User: The target is a bacterial MaoC family dehydratase, and the binder is a nanobody.

Target sequence: MKSKKTFGVNLDKIQIGMQESYSCIITEEQVVKFAELSGDKNPIHLDEQYASKSRYKKRLAHGLFCASFFSAMFGTKLPGEGCVYANQKLYFKRPIYIGDMVEASIEVLKIDYAKKKVIFKTICRVKNKIAIDGEAEIFIP

Starting nanobody: QVQLQESGGGLVQAGGSLRLSCAVSGIEDILTNAYWYRQAPGKQRELVAIIFEDGDTSYADSAKGRFTISRDNTKNTVYLQMDNLKPEDTAVYYCNAVDEWDEYWGQGTQVTVSS

Backbone model:
């Protein structure tokens, strides 16, 4: 049985300013699925009448669903397979609504070669305004 | 309310130096990271340098050893000292900051390096 696997990620290939992005239109189906998976069934996300009476006036996508796009990029693109998502700071600055185009991006800000850690800027934008801000720490074993 | 104003760009011969300034107004102090980006015609905007909230710094490979980011909190100003300039450094340089509510970009300052 072969159990040895070569990781595709090499810290030496990562450079400050490298970036990846992901864009997606937030659908009702996605929000319903995330609510089911996560257990976050707050009516602000699921009940149009409830949301219409709120300060937001429309149903919101879960902030953490939109932030999950960072994890997808880390694990599949930059740095890619084998990295460890070690830390994340998130600031939810604006609501994201069903129907919005979310542009998620990650950008390398700092590399600590001794500790094998990479600090990323993590941003979700809607209509070119920041909806989610943050920084992530990724470990590359 | 927050406004960022770049200055200090211009035309310079290869091997020369420029010091860019980014004056920040509309807040009491700068509490977050500050960034310099640049964009050459027809290319994507790229990160050049960062000064972190704690004062640590980070640089793109193209800038290491030649550029120095700093800030003066008494003047609410962020600087980019650019030495040993090369024609490849020709671009519009932008400063960027994020506060609690929004992201701010300056209008940019042109740097042109002739050979």
């Amino acid at each position: 049985m072969k159990s040895k696997k070569t990781f595709g990620v090499n810290l030496d290939k990562i450079q400050i300013g490298m970036q990846e992005s992901y864009s997606c239109i937030i659908t009702e189906e996605q929000v319903v699925k995330f609510a089911e998976l996560s257990g976050d069934k707050n009516p602000i996300h699921l009940d149009e009448q409830y949301a219409s009476k709120s300060r937001y006036k429309k149903r919101l996508a879960h902030g953490l669903f939109c932030a999950s796009f960072f994890s997808a990029m880390f694990g599949t693109k930059l740095p890619g397979e084998g990295c460890v998502y070690a830390n994340q700071k998130l600031y939810f600055k604006r609501p994201i609504y069903i129907g919005d185009m979310v542009e998620a991006s990650i950008e390398v800000l700092k590399i600590d070669y001794a500790k094998k850690k990479v600090i990323f800027k993590t941003i979700c934008r809607v209509k070119n305004k920041i909806a989610i801000d943050g920084e992530a720490e990724i470990f590359i074993p | 309310q927050v406004q960022l104003q770049e200055s200090g760009g211009g035309l310079v011969q290869a091997g020369g130096s420029l010091r860019l300034s980014c004056a920040v107004s509309g807040i009491e102090d700068i509490l977050t990271n500050a960034y310099w980006y640049r964009q050459a015609p027809g290319k994507q905007r790229e990160l050049v340098a960062i000064i972190f909230e704690d004062g640590d710094t980070s640089y793109a490979d193209s800038a290491k050893g030649r550029f120095t980011i700093s800030r003066d909190n008494t003047k609410n100003t962020v600087y980019l000292q650019m030495d040993n300039l090369k024609p490849e450094d020709t671009a519009v340089y932008y400063c960027n900051a994020v506060d609690e509510w929004d992201e701010y970009w300056g209008q940019g300052t042109q740097v042109t390096v002739s050979s």

How does it sit?

Expert: All structures and binding effects here are computed, not measured. Numbering runs sequentially along each chain, without an antibody scheme.

The nanobody lies across the target's strands. Its Tyr35, Ile50 and Phe52 gather around target Leu109, whose backbone hydrogen-bonds to binder Ser58. Framework Tyr37 and Leu47 also make contact. Binder Asp56, Asp102 and Glu103 form salt bridges with target Lys110, Arg94 and Arg125, respectively. This is our initial working design.

User: In the first round, tell me whether Asn33→Asp with Val98→Lys affects binding. Asn33, in CDR1, hydrogen-bonds to target Glu135, and Val98, in CDR3, rests against target Ile130.

Expert: It doesn't appear to: predicted binding is about the same, so the working design stays. Lys98 forms a salt bridge with target Asp133, but Asp33 puts negative charge beside Glu135, and binder Asp99 loses its backbone hydrogen bond to target Lys93. Gains and losses may cancel.

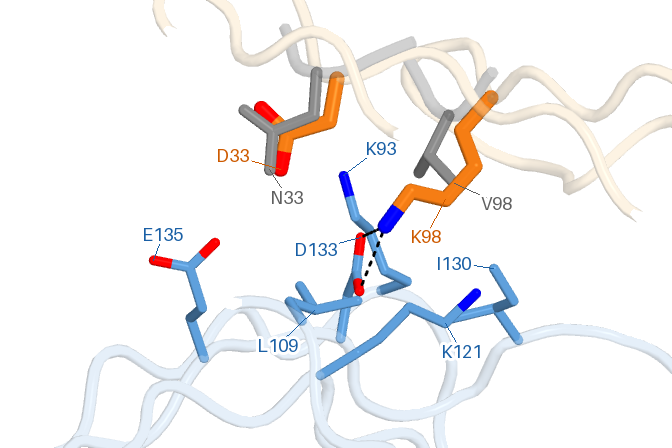
Asn33→Asp and Val98→Lys near target Asp133 and Glu135, with old side chains gray, new ones orange and target residues blue. These views use one predicted model apiece and draw its polar contacts as dashes; some don't hold up in repeat predictions, and the text doesn't count them.

User: Would I regret ordering Val98→Phe, Glu100→Arg and Trp101→Val, all in CDR3? Val98 touches target Ile130, Glu100 grazes target Lys93, and Trp101's backbone hydrogen-bonds to target Arg94.

Expert: No, predicted binding improves, and this becomes the working design. Phe98 spreads across target Lys121, Ile123, Ile130 and Asp133. Arg100 only brushes target Tyr91 and Lys93, while Val101 grazes Lys93 without the old hydrogen bond. The ring's broader contact may help, though no substitution is isolated.

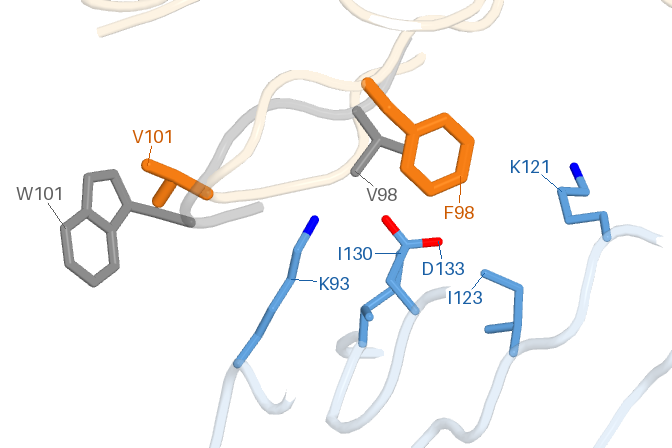
Val98→Phe and Trp101→Val with target Lys93, Lys121, Ile123, Ile130 and Asp133.

User: Check whether Tyr59→Leu, Phe98→Leu and Asp99→Ser give the target a stronger partner. Tyr59, in CDR2, skims target Ile16, Phe98 covers the patch around target Ile130, and Asp99's backbone bonds to target Lys93.

Expert: No, a weaker one is predicted, so the working design stays. Leu59 still skims Ile16, Ser99 keeps the backbone bond, and binder Glu103 gains a salt bridge with target Lys121. However, Leu98 hardly reaches target Ile130 and Asp133, and that lost coverage is a plausible cause.

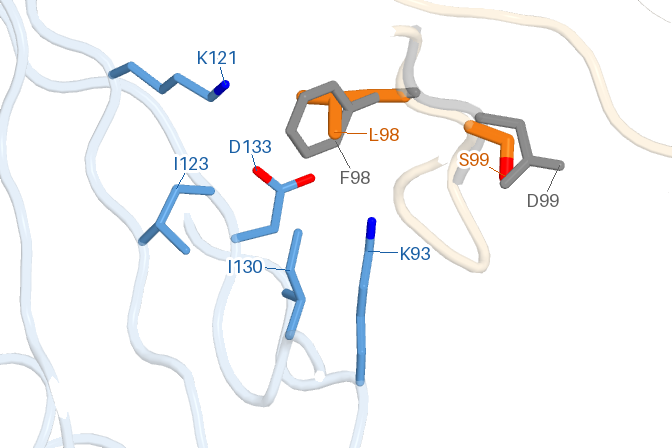
Phe98→Leu and Asp99→Ser with target Lys93, Ile130 and Asp133.

User: How's binding affected by Phe52→Tyr, Asp99→Thr and Arg100→Tyr? Phe52, in CDR2, lies against target Leu109 and Lys110, Asp99 bonds to target Lys93, and Arg100 brushes target Tyr91 and Lys93.

Expert: Very negatively, in the prediction, and we keep the working design. No reliable bound arrangement emerges, so there are no new contacts to read. Tyr52's hydroxyl might be awkward near greasy Leu109, but either CDR3 substitution could be responsible.

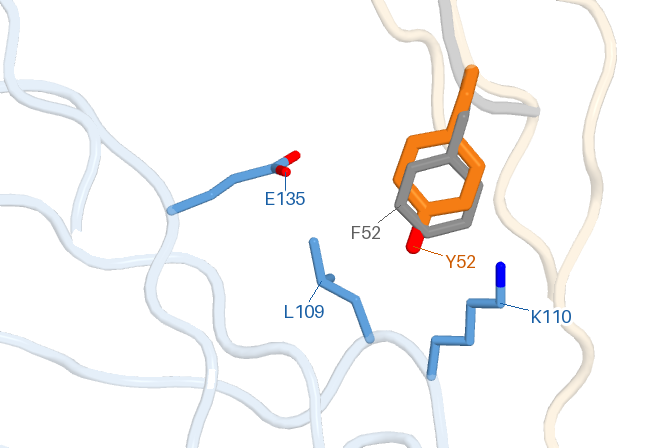
Phe52→Tyr laid onto the earlier design's pose, with target Leu109, Lys110 and Glu135.

User: Tell me whether Tyr35→Asp, Asp56→Trp and Glu103→Trp affect binding. Tyr35, in CDR1, contacts target Leu109 and Lys121. Asp56 in CDR2 pairs with target Lys110, and Glu103 in CDR3 pairs with target Arg125 and touches Ile130.

Expert: They seem to: predicted binding weakens greatly, with no dependable placement on the target. All are dropped. Removing two salt bridges while replacing an aromatic contact with a charge probably strips away too much.

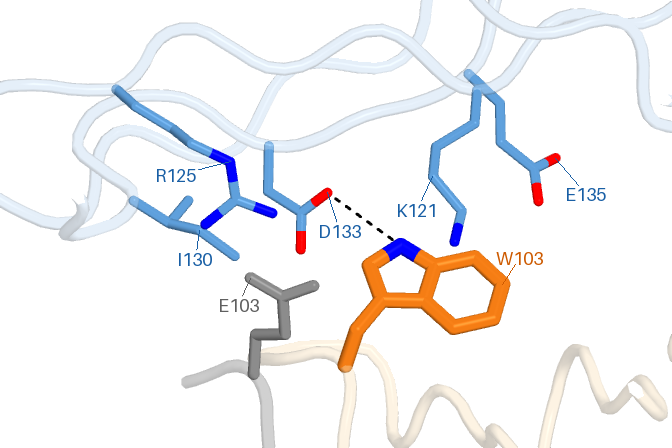
Glu103→Trp with target Lys121, Arg125 and Ile130.

User: Would I regret Ser58→Gln, Tyr59→Pro and Phe98→Val? Ser58, in CDR2, bonds to target Leu109's backbone and touches Lys110. Tyr59 skims target Ile16, and Phe98 covers the target's Ile130 patch.

Expert: Probably; predicted binding gets much worse, so the working design stands. The binding position is uncertain. Glutamine may be too long for serine's bond, proline may distort the binder's strand, and valine offers less surface than phenylalanine.

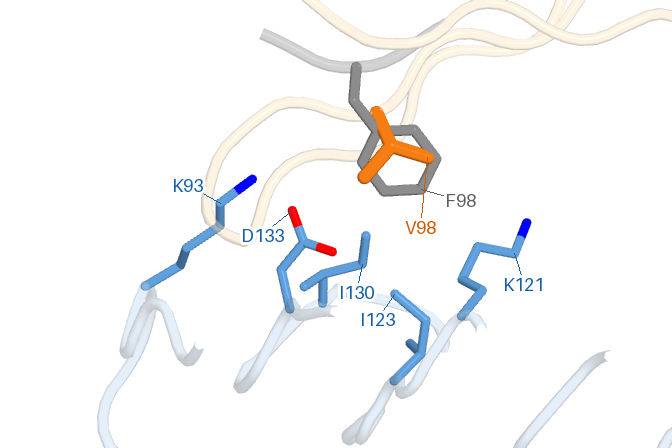
Phe98→Val laid onto the earlier design's pose, with target Lys121, Ile123, Ile130 and Asp133.

User: Do Ser58→Tyr and Phe98→Ile make a stronger partner? Again, Ser58 holds target Leu109's backbone and Phe98 covers the target's Ile130 patch.

Expert: No, a far weaker one is predicted, without a trustworthy complex, and neither is kept. Tyrosine may crowd the spot where serine fits, and branched isoleucine may match the patch less well than a flat ring. Their effects can't be separated.

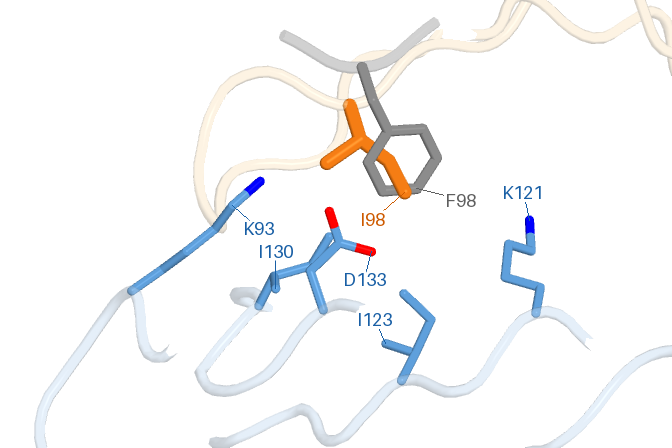
Phe98→Ile laid onto the earlier design's pose, with target Lys121, Ile123, Ile130 and Asp133.

User: How's binding affected by Ile50→Val and Asp99→Val? Ile50, in CDR2, leans on target Leu109, and Asp99's backbone bonds to target Lys93.

Expert: Very negatively: the prediction finds no convincing fit, and the working design stays. Shortening residue 50 could loosen the hydrophobic cluster around Leu109. Valine at 99 could also reshape CDR3, since even a backbone bond depends on the conformation a side chain favors.

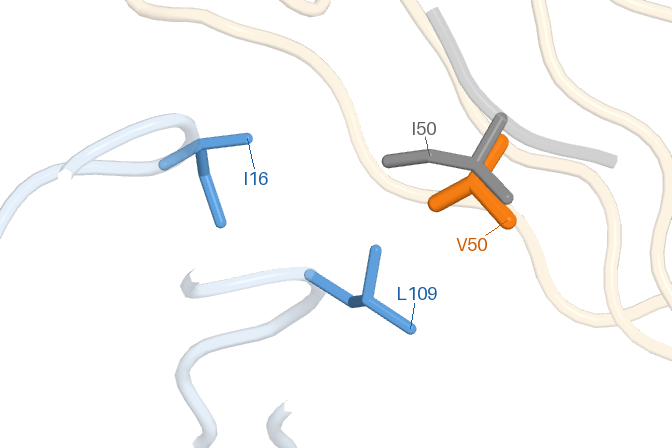
Ile50→Val with target Ile16 and Leu109.

User: Tell me whether Tyr59→Leu, Asp99→Gln and Arg100→Tyr affect binding. Tyr59 skims target Ile16, Asp99 bonds to target Lys93, and Arg100 brushes target Tyr91 and Lys93.

Expert: They seem to: predicted binding falls sharply and the placement becomes unreliable, so none is kept. The old side chains contact little, so they don't explain it. CDR3's shape may be disturbed.

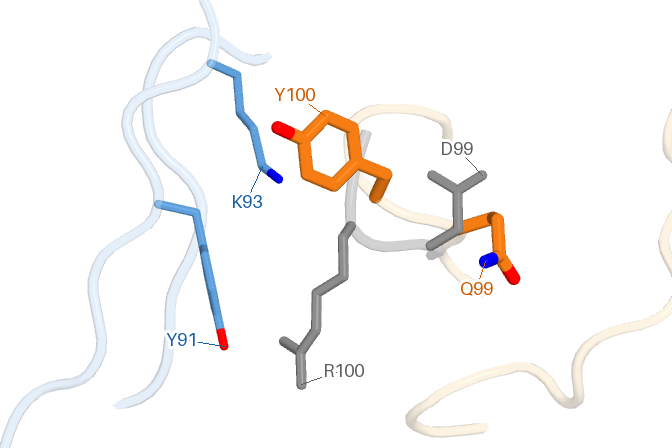
Asp99→Gln and Arg100→Tyr with target Tyr91 and Lys93.

User: Would I regret Leu31→Ile with Phe98→His? Leu31, in CDR1, has no consistent target contact, while Phe98 touches target Lys121, Ile123, Ile130 and Asp133.

Expert: No, predicted binding improves greatly, and both enter the working design. His98 hydrogen-bonds to Asp133, and binder Phe52 gains contact with target Glu135. Histidine keeps a flat ring while offering the carboxylate a polar partner, which may suit this partly charged patch. Ile31 still makes no steady contact, though it could contribute indirectly.

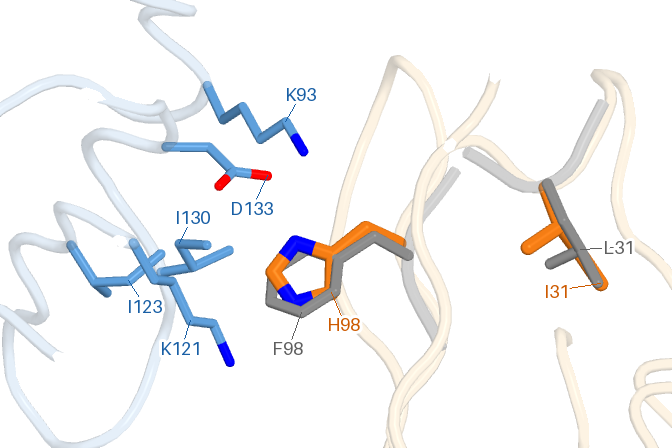
Phe98→His and Leu31→Ile, with target Lys121, Ile130 and Asp133.

User: Check whether Phe52→Leu and His98→Arg make a stronger partner. Phe52 touches target Leu109, Lys110 and Glu135, and His98 bonds to target Asp133.

Expert: No, a much weaker one is predicted, with no settled binding position. The working design stays. Leucine may cover less surface than phenylalanine, and although arginine could pair with Asp133, it may fit poorly near target Lys121.

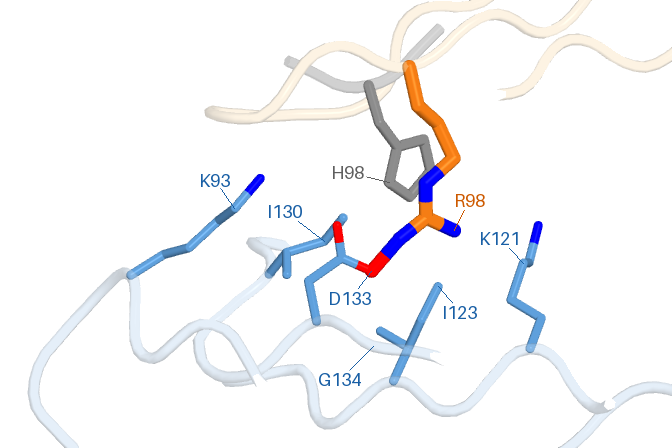
His98→Arg with target Lys93, Lys121 and Asp133.

User: How's binding affected by Arg100→Glu alone? Arg100 just grazes target Lys93.

Expert: Negatively, according to the prediction, so Arg100 stays. Glu100 grazes Lys93 too, and binder Phe52 loses its contact with target Glu135. Local charge doesn't explain this, since glutamate should suit a lysine. A small shift in how the nanobody sits is possible.

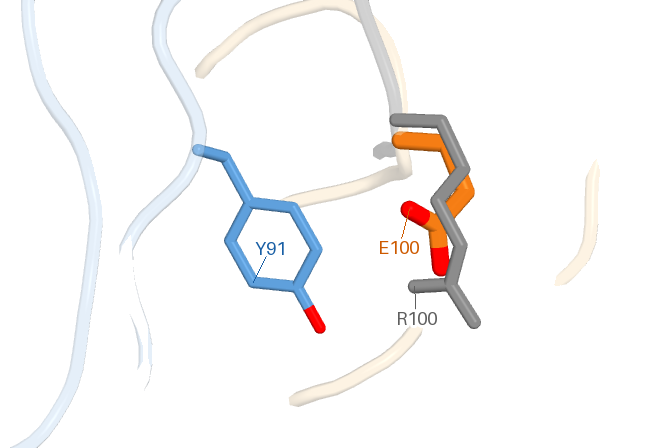
Arg100→Glu beside target Tyr91.

User: Tell me whether Asn33→Arg affects binding. Asn33 hydrogen-bonds to target Glu135.

Expert: It seems to: predicted binding improves, and Arg33 joins the working design. It trades that bond for a salt bridge with target Asp133, despite approaching positively charged target Lys93. A longer polar side chain may reach this part of the surface more comfortably.

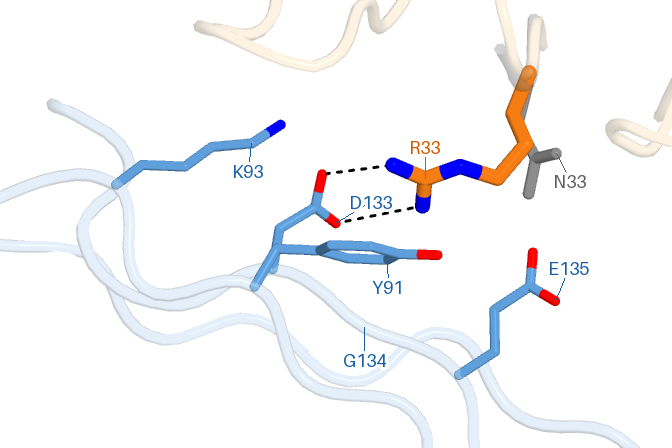
Asn33→Arg with target Lys93, Asp133 and Glu135.

User: Would I regret Asp56→Tyr, Arg100→Trp and Asp102→Trp? Asp56 pairs with target Lys110, Arg100 grazes target Lys93, and Asp102, in CDR3, pairs with target Arg94.

Expert: Probably; predicted binding gets far worse, and no credible complex forms. We keep the working design. Bulky aromatics replace two salt bridges, likely sacrificing the charge match with the target's basic residues.

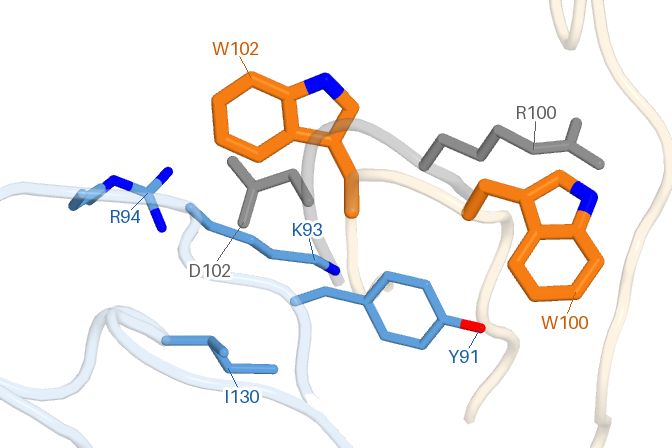
Arg100→Trp and Asp102→Trp with target Tyr91, Lys93 and Arg94.

User: Does Arg33→Gln make a stronger partner? Arg33 pairs with target Asp133 and sits near target Lys93.

Expert: No, a roughly equivalent one is predicted, so Arg33 stays. Gln33 only brushes Asp133, which suggests the salt bridge isn't essential. Losing it may be offset by relieving the repulsion with Lys93, or length may matter more than charge.

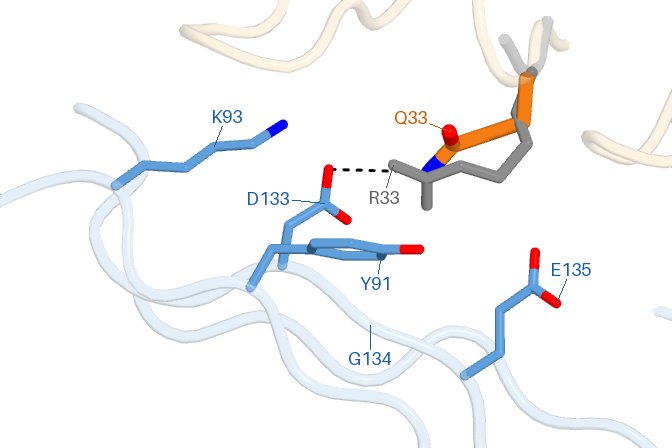
Arg33→Gln with target Lys93, Asp133 and Glu135.

User: How's binding affected by Ser58→Arg and Val101→Ala? Ser58 bonds to target Leu109's backbone and touches Lys110, while Val101 skims target Lys93.

Expert: Very negatively in the prediction, leaving no reliable placement, so neither is kept. Arginine would bring bulk and positive charge beside Lys110. Every larger residue tried at 58 accompanies a large predicted loss, though always alongside other substitutions.

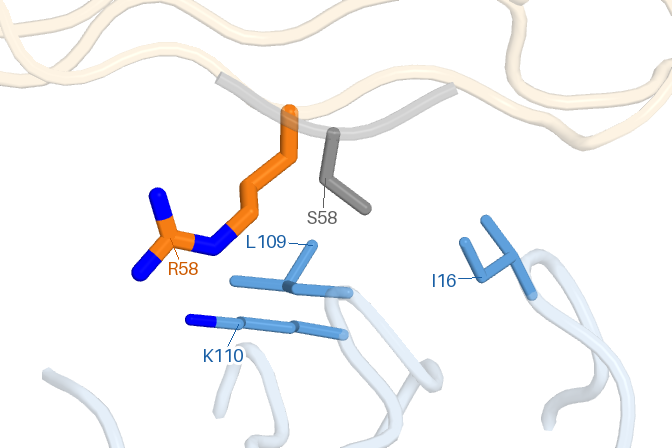
Ser58→Arg with target Ile16, Leu109 and Lys110.

User: Which design is best overall, and what does this target want?

Expert: The best carries Leu31→Ile, Asn33→Arg, Val98→His, Glu100→Arg and Trp101→Val. It is predicted to bind far better than the start, with a confidently modelled interface.

Final nanobody: QVQLQESGGGLVQAGGSLRLSCAVSGIEDIITRAYWYRQAPGKQRELVAIIFEDGDTSYADSAKGRFTISRDNTKNTVYLQMDNLKPEDTAVYYCNAHDRVDEYWGQGTQVTVSS

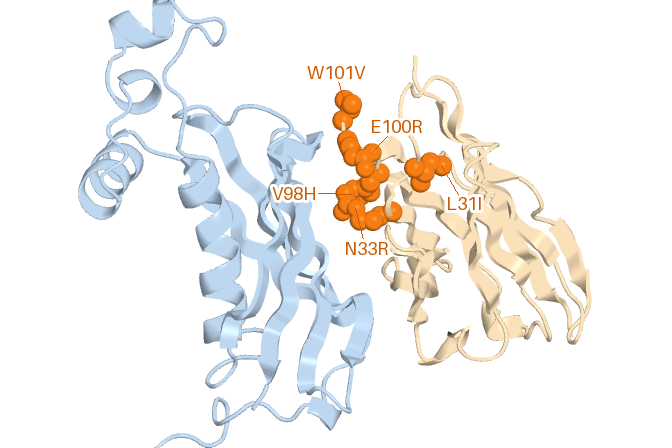
The whole final complex, with the target pale blue, the binder pale orange and side chains that differ from the start as orange spheres.

The predictions favor a hydrophobic center of binder Tyr35, Ile50 and Phe52 around target Leu109, with small Ser58 bonding to its backbone. Nearby, binder Tyr37 hydrogen-bonds to target Glu107 and Lys121, and binder Asn96 also bonds to Lys121. They favor acids at binder 56, 102 and 103, facing target Lys110, Arg94 and Arg125, and Asp99 with its backbone bonded to target Lys93.

Near target Asp133, they favor a ring at binder 98, especially histidine, and a long polar residue at 33, either arginine or glutamine. At 100, arginine fares better than glutamate.

They argue against enlarging residue 58, trimming the hydrophobic center or replacing the paired acids with aromatics. Those warnings come from combined substitutions, so the blame at any one position remains uncertain.